The surface this binder covers is one face of a helix and the exposed edge of a neighboring strand on the UPF0213 protein SAMN05421784_10485, from Enterobacterales. The binder is a 77-residue minibinder that meets it with a beta sheet. All structures and binding changes here come from a computational model judging predicted interfaces, not from measurement.

Target sequence: MNIKESNWYIYLIRTQSGSLYTGITTDISRRLMQHASGKGAKALRGKGPLILVYQSLVKDRETALKVEYRIKKLSKRQKERLIMLQPLCITTYLVTFGLSEKFLTQSVNP

Starting binder: PPKYKFSLEDYYIKDEEETFIKEIGLGKVAPSDVVKVIKEKVYPNIKVALIAKLGRDYHVWFYHKGEFYIAKFIRLD

A model of the two together, with the target as the first chain:
């Protein structure tokens, strides 16, 4: 019985201005309530209404941190594409996305 | 068209305390806009705090007269 292991989620929130916030959590509903009530991230306070625009389960905390870092380095356009596509598994998406970037880079610079 | 079961829960958020007042079932709805449904069926004057699609369901956190609520639209099919 391994009920002590926590599920980790990566998520993106869009603010009223259209900016995007990236976060990770073990309890998406509780974290969203904290953001909604003003007890969450300082960057989101006063920026409502907020919209959860993406979430994905990840396997552990280490993966969540790596995924969070990777997503935060994406451009706004790349984040919007991710949100539009709604991948079920973010780690698979980022691997596929990275391969696509490698292919395009190799083609430009043989 | 998609069908949803609607419920409303009250939350008091006071230094990590939560109090559920009650869940109010409003039957089946087919909302094109979950905020509009809340304004038409529950309270016309609300301040929306956060909107989330969680799986196939929608959750809306909002304030009404200083009280904090969550409206849940649970997908039936």

In the starting model, the binder's third strand pairs with the target's strand: binder A49 and I51 make backbone hydrogen bonds to target L50, and I51 also bonds to target L52. Binder L50, W61 and F68 lie against the helix, between them covering target L32, M33, A36 and S37. Every replacement below is in the binder, and each mutant is built on the running best and compared with it.

With K53E and L54R together, predicted binding to the target drops sharply. Both original residues only graze target L52 and Q55, with L54 also brushing S29 and L32, and the mutant cannot be placed reliably on the target. An arginine beside those leucines may be unwelcome, but the charge reversal at 53 could also be responsible.

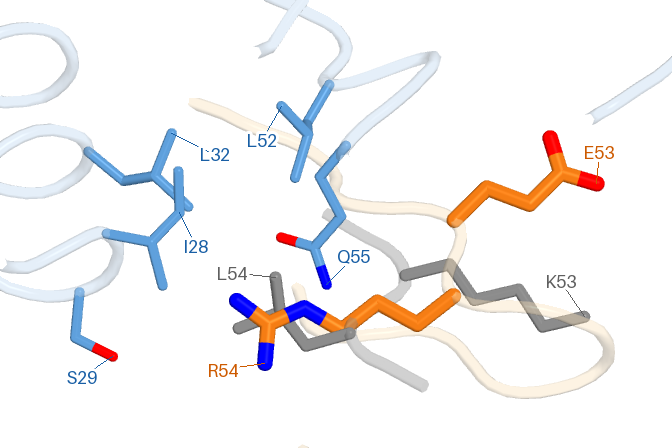
K53E and L54R near target I28, S29, L32, L52 and Q55, with old side chains in gray, new ones in orange and target residues in blue. Each close-up shows one of several predicted models, with close polar atoms joined by dashes; the text follows the consensus of the predictions, so the two can differ.

Carrying K28R and I70V, the binder is expected to attach more firmly, and this mutant becomes the running best. Position 28 is on the binder's second strand and 70 on its fifth, and neither keeps a contact with the target before or after. Both changes are conservative, one preserving a positive charge and the other trimming a branched side chain. Their contacts don't explain the gain.

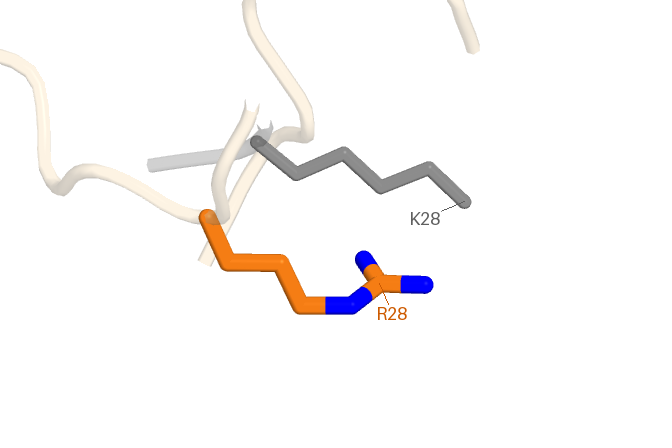
K28R, with no target residue near enough to draw.

In simulations of the complex, the L54A and Y63W mutant is predicted to bind far less favorably than the running best. In the running best, binder L54 rests on target L32, and Y63, on the fourth strand, hydrogen bonds to the backbone of target S37. The mutant has no dependable bound arrangement. Alanine shortens a hydrophobic contact, while tryptophan adds bulk and lacks the tyrosine hydroxyl, so either could be the cause.

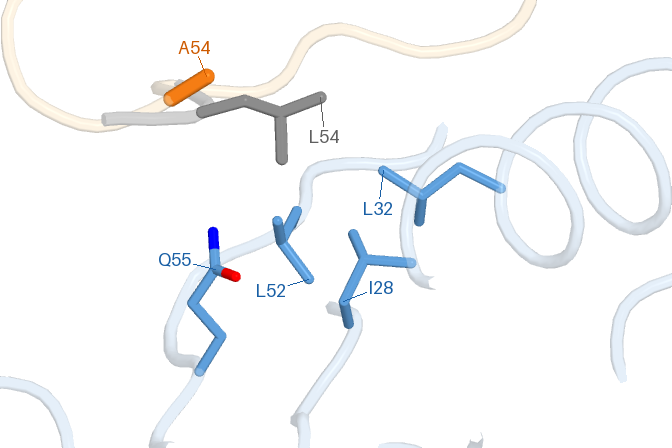
L54A alongside target I28, L32, L52 and Q55.

Try A52R with W61R, and binding falls steeply, per the model. Binder A52 sits against target L52, and W61 spreads from the fourth strand over target L32, M33 and A36. With the arginines in place, no convincing complex emerges. The likely problem is pushing charged groups onto a nonpolar patch that offers nothing to compensate for their lost water.

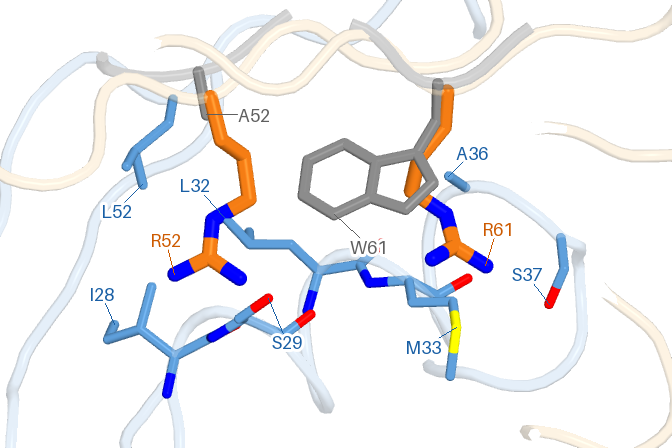
A52R and W61R with target I28, S29, L32, M33, A36, S37 and L52.

A binder carrying V48G and Y63T is predicted to hold on much less firmly. Binder V48 normally leans on P49 in a target loop, and Y63 reaches the backbone of target S37, but the mutant's placement is uncertain. Glycine removes a side chain and tends to loosen a strand, and threonine probably holds its hydroxyl too close in to stand in for tyrosine. The two effects can't be separated.

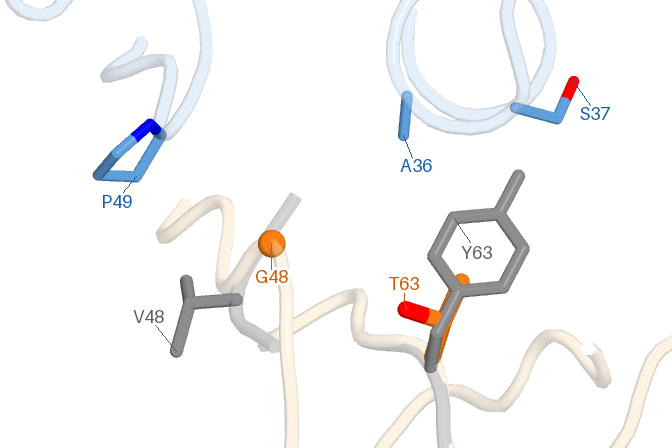
V48G and Y63T beside target A36, S37 and P49.

The L50W and Y63S mutant is computed to bind much less favorably than the running best. Binder L50 nestles among target L32, A36 and L50, where helix and strand meet, and the model finds no trustworthy fit after the change. Tryptophan may be too large for that spot, while serine may be too short to reach target S37. All three mutants so far that alter Y63 fare badly, though each has a second replacement that could account for it.

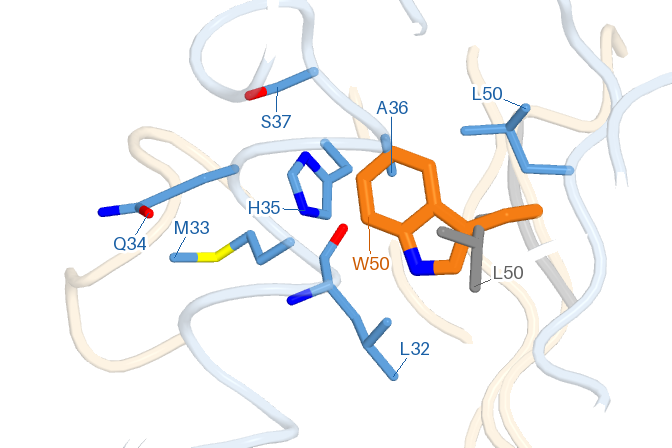
L50W among target L32, M33, Q34, H35, A36, S37 and L50.

With I51M alone, computed binding holds about steady, so the running best keeps its isoleucine. Methionine makes the same backbone hydrogen bonds to target L50 and L52. Strand pairing runs through main-chain atoms, which probably explains why another sizeable hydrophobic residue serves equally well.

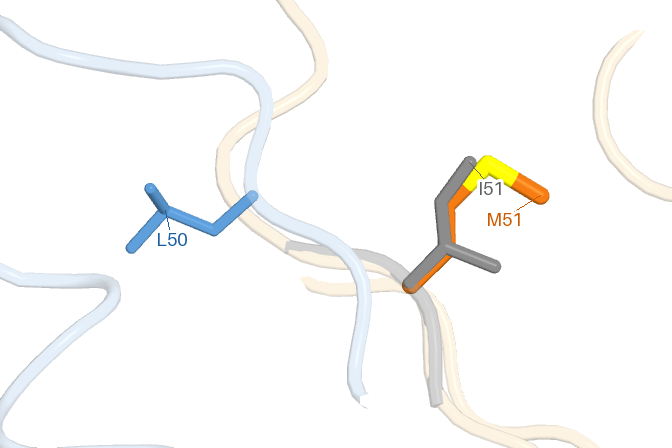
I51M next to target L50.

Carrying W61M, the binder is expected to attach far less firmly. Methionine still touches target L32, M33 and A36, just as tryptophan does, so the list of partners hides the difference. My inference is that a broad, rigid ring covers this helix face more fully than a thin, flexible chain. Because the replacement comes alone, the loss can be assigned to position 61.

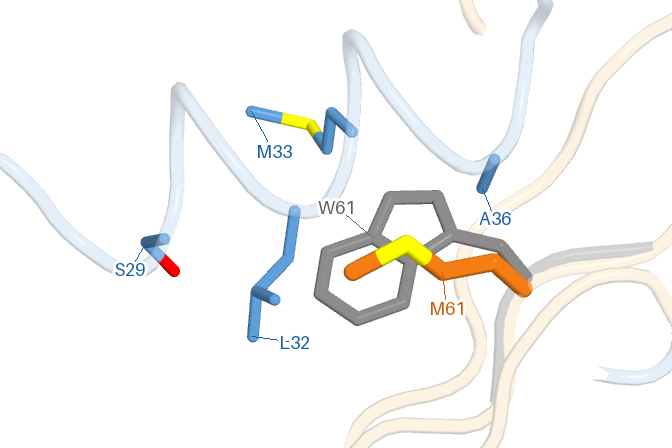
W61M against target S29, L32, M33 and A36.

In simulations, the mutant combining L54Y and F68L has far less favorable predicted binding than the running best. Beforehand, binder L54 contacts target L32, and F68, on the fifth strand, covers target M33, A36 and S37. Afterward there is no reliable docking to inspect. Tyrosine could crowd one end of the helix, or losing the phenylalanine ring could leave the other end poorly covered.

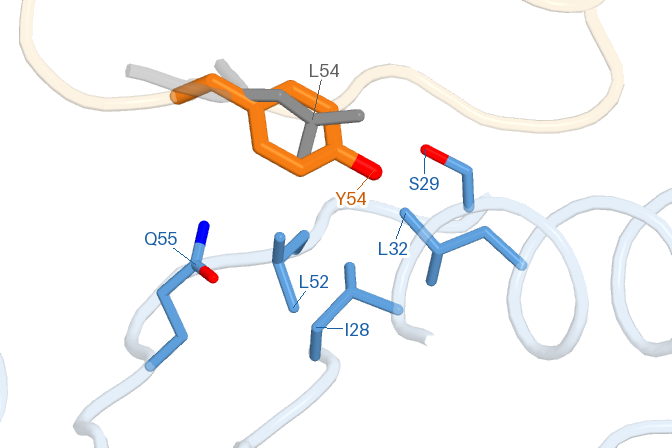
L54Y with target I28, S29, L32, L52 and Q55.

Try I13R, and binding rises, per the model, so the arginine is carried forward. Binder I13, on the first strand, touches target K39 in the starting design but has no lasting contact by this stage, and neither does the arginine. A charged residue may suit an exposed site, but no direct interaction accounts for the improvement.

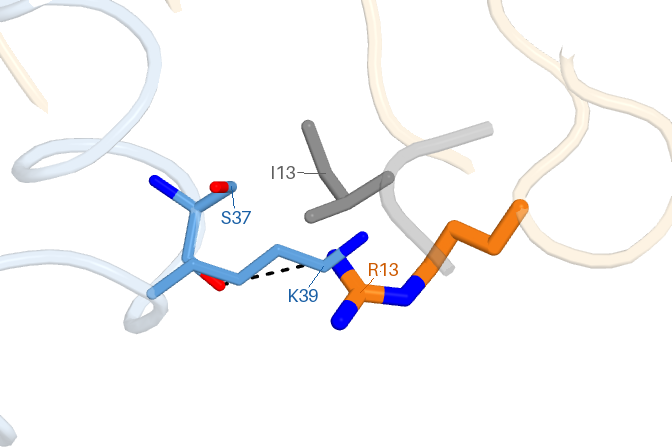
I13R near target S37 and K39.

With D10L added, the binder is predicted to attach more firmly, giving a new running best. Neither aspartate nor leucine at this first-strand position stays in touch with the target. The contacts shift elsewhere: binder R13 now lies on target M33, while binder Y11 leaves M33 and binder L54 leaves target L32. Leucine suits a strand better than aspartate does, so the benefit may come indirectly, through the shape of the sheet.

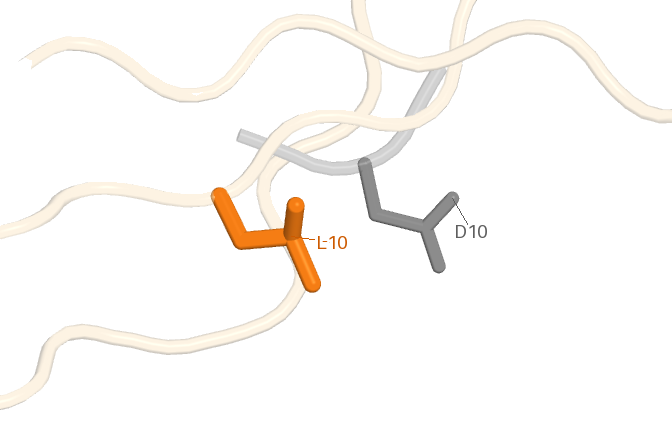
D10L, with no target residue in drawing range.

In the simulated complex, the I51G mutant is expected to bind far less favorably than the running best. Binder I51 supplies backbone bonds to target L50 and L52, and with glycine the model no longer settles on a binding position. Glycine has the atoms for those bonds, but it is very flexible and a poor strand former. Taken with I51M, this suggests that a side chain is needed to keep the strand in shape, though it needn't be isoleucine's.

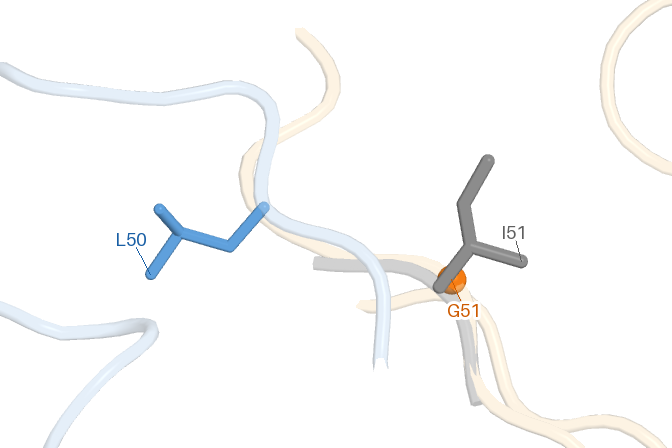
I51G beside target L50.

With E17K, predicted binding stays about level, and the replacement is not kept. This second-strand position has no persistent target partner as either glutamate or lysine, which fits its indifference to a charge reversal.

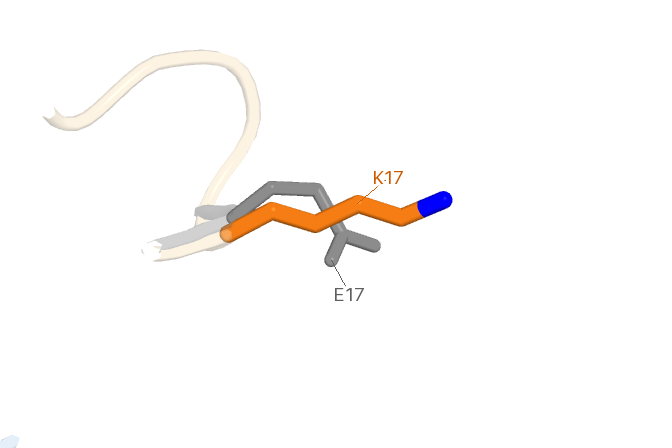
E17K, with no target residue close enough to show.

Carrying A49K, the binder is expected to attach less firmly, so alanine stays. Lysine preserves both the contact with target A36 and the backbone bond to target L50. Since neither is lost, the cost plausibly comes from fitting a long, charged side chain where a methyl group sits comfortably against the helix.

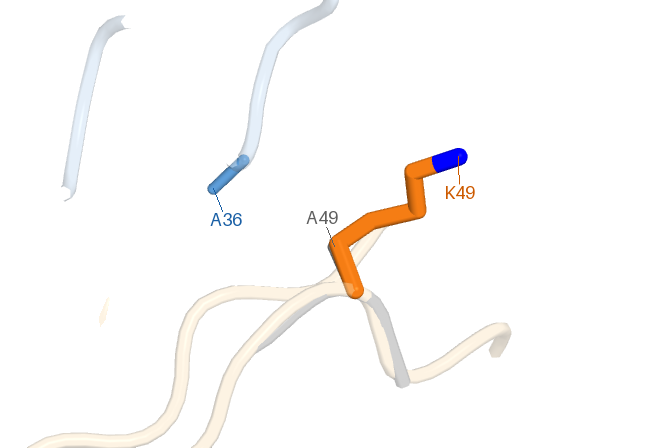
A49K against target A36.

The E9N and R13I mutant is predicted to bind more favorably than the running best and takes its place. Binder position 9 stays off the target in both forms, and the restored I13 lies on target M33 as arginine did. What is new is that E16, in a binder loop, now touches and hydrogen bonds to target Q34. Neither replacement can be credited alone, but the arginine that helped earlier is evidently dispensable in this background.

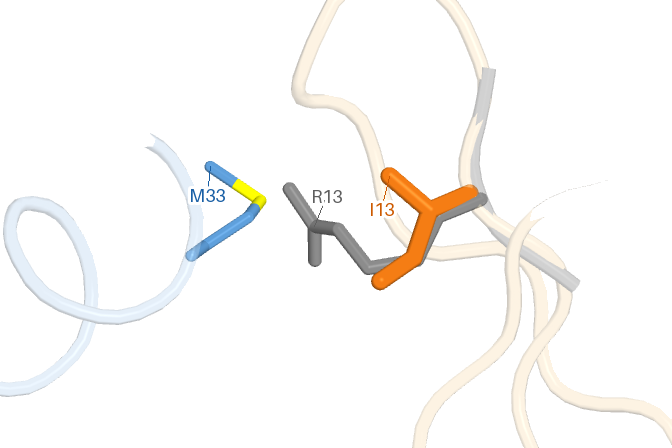
R13I next to target M33.

Try K53M, and modelled binding is essentially unchanged, leaving lysine in place. Either residue hydrogen bonds to target Q55 through its own backbone, so the positive charge seems unimportant. That hints at L54R as the trouble in the earlier pair with K53E, although glutamate at 53 is never tested alone.

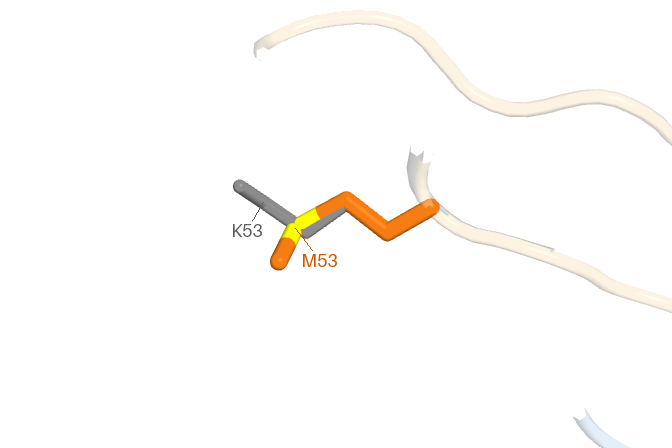
K53M, with no target residue near enough to appear.

A binder carrying Y58H is predicted to attach with about equal firmness, and the running best stands. This position shares the fourth strand with W61, but neither ring makes a sustained target contact, so there is presumably little to gain or lose.

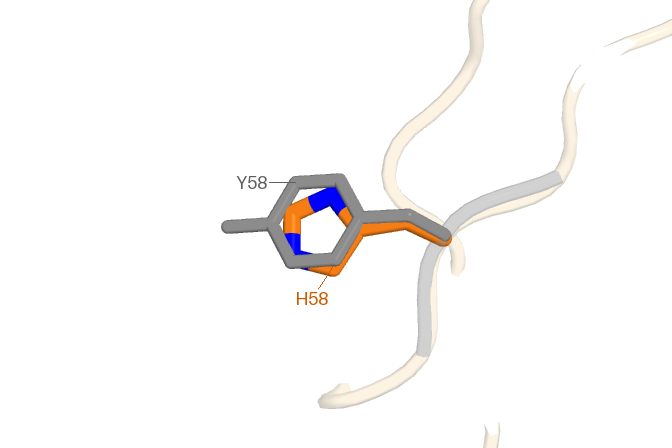
Y58H, with no target residue close enough to include.

In the modelled complex, the E16K and H59P mutant binds about as favorably as the running best and is not adopted. Binder E16 forms a salt bridge with target R30, hydrogen bonds to Q34 and rests against M33 and Q34, whereas lysine only skims M33. Proline at 59 gives up histidine's faint touch on target S29. Meanwhile binder L54 gains contact with target S29 and L32. That may offset the losses, or the polar contacts of E16 may be worth less than they look.

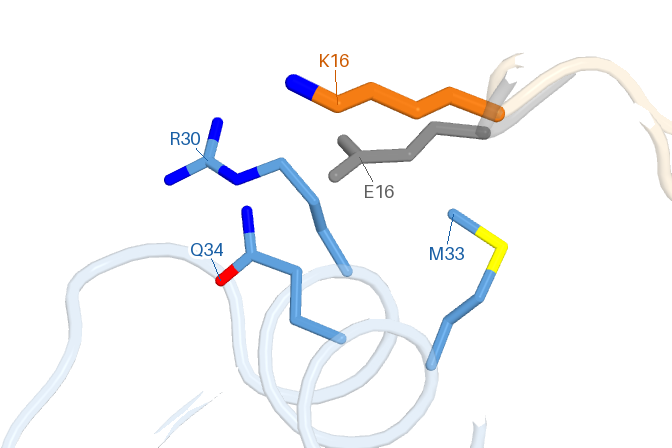
E16K with target R30, M33 and Q34.

The best design overall therefore carries E9N, D10L, K28R and I70V, with position 13 back at its original isoleucine. Its predicted binding is far better than that of the start, and its interface is modelled with confidence.

Final binder: PPKYKFSLNLYYIKDEEETFIKEIGLGRVAPSDVVKVIKEKVYPNIKVALIAKLGRDYHVWFYHKGEFYVAKFIRLD

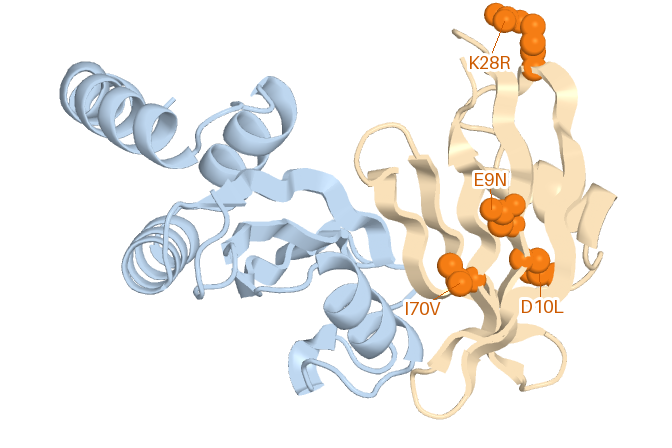
The whole final complex, with the target in pale blue, the binder in pale orange and side chains that differ from the start as orange spheres.

What the predictions favor against this target is a well-formed edge strand next to a close-fitting hydrophobic patch. Binder positions 49 and 51 pair with the backbone of target L50 and L52, and the backbone of 53 bonds to target Q55. Small alanine is preferred to lysine at 49, isoleucine or methionine serves at 51, and 53 accepts lysine or methionine. Over target L32, M33 and A36, the clearest side-chain preference is for the large aromatic W61. Nonpolar V48, L50, A52, L54 and F68 on the binder, and Y63 with its bond to target S37, also look worth keeping, though that evidence comes from paired replacements.

The predictions argue against glycine in the pairing strand, charge on the hydrophobic patch and resizing the side chains that already fit there. The rim is more forgiving, including binder E16 despite its salt bridge. All four retained replacements lie at positions without steady target contact, so the models favor leaving the central contacts intact and varying the sheet that supports them.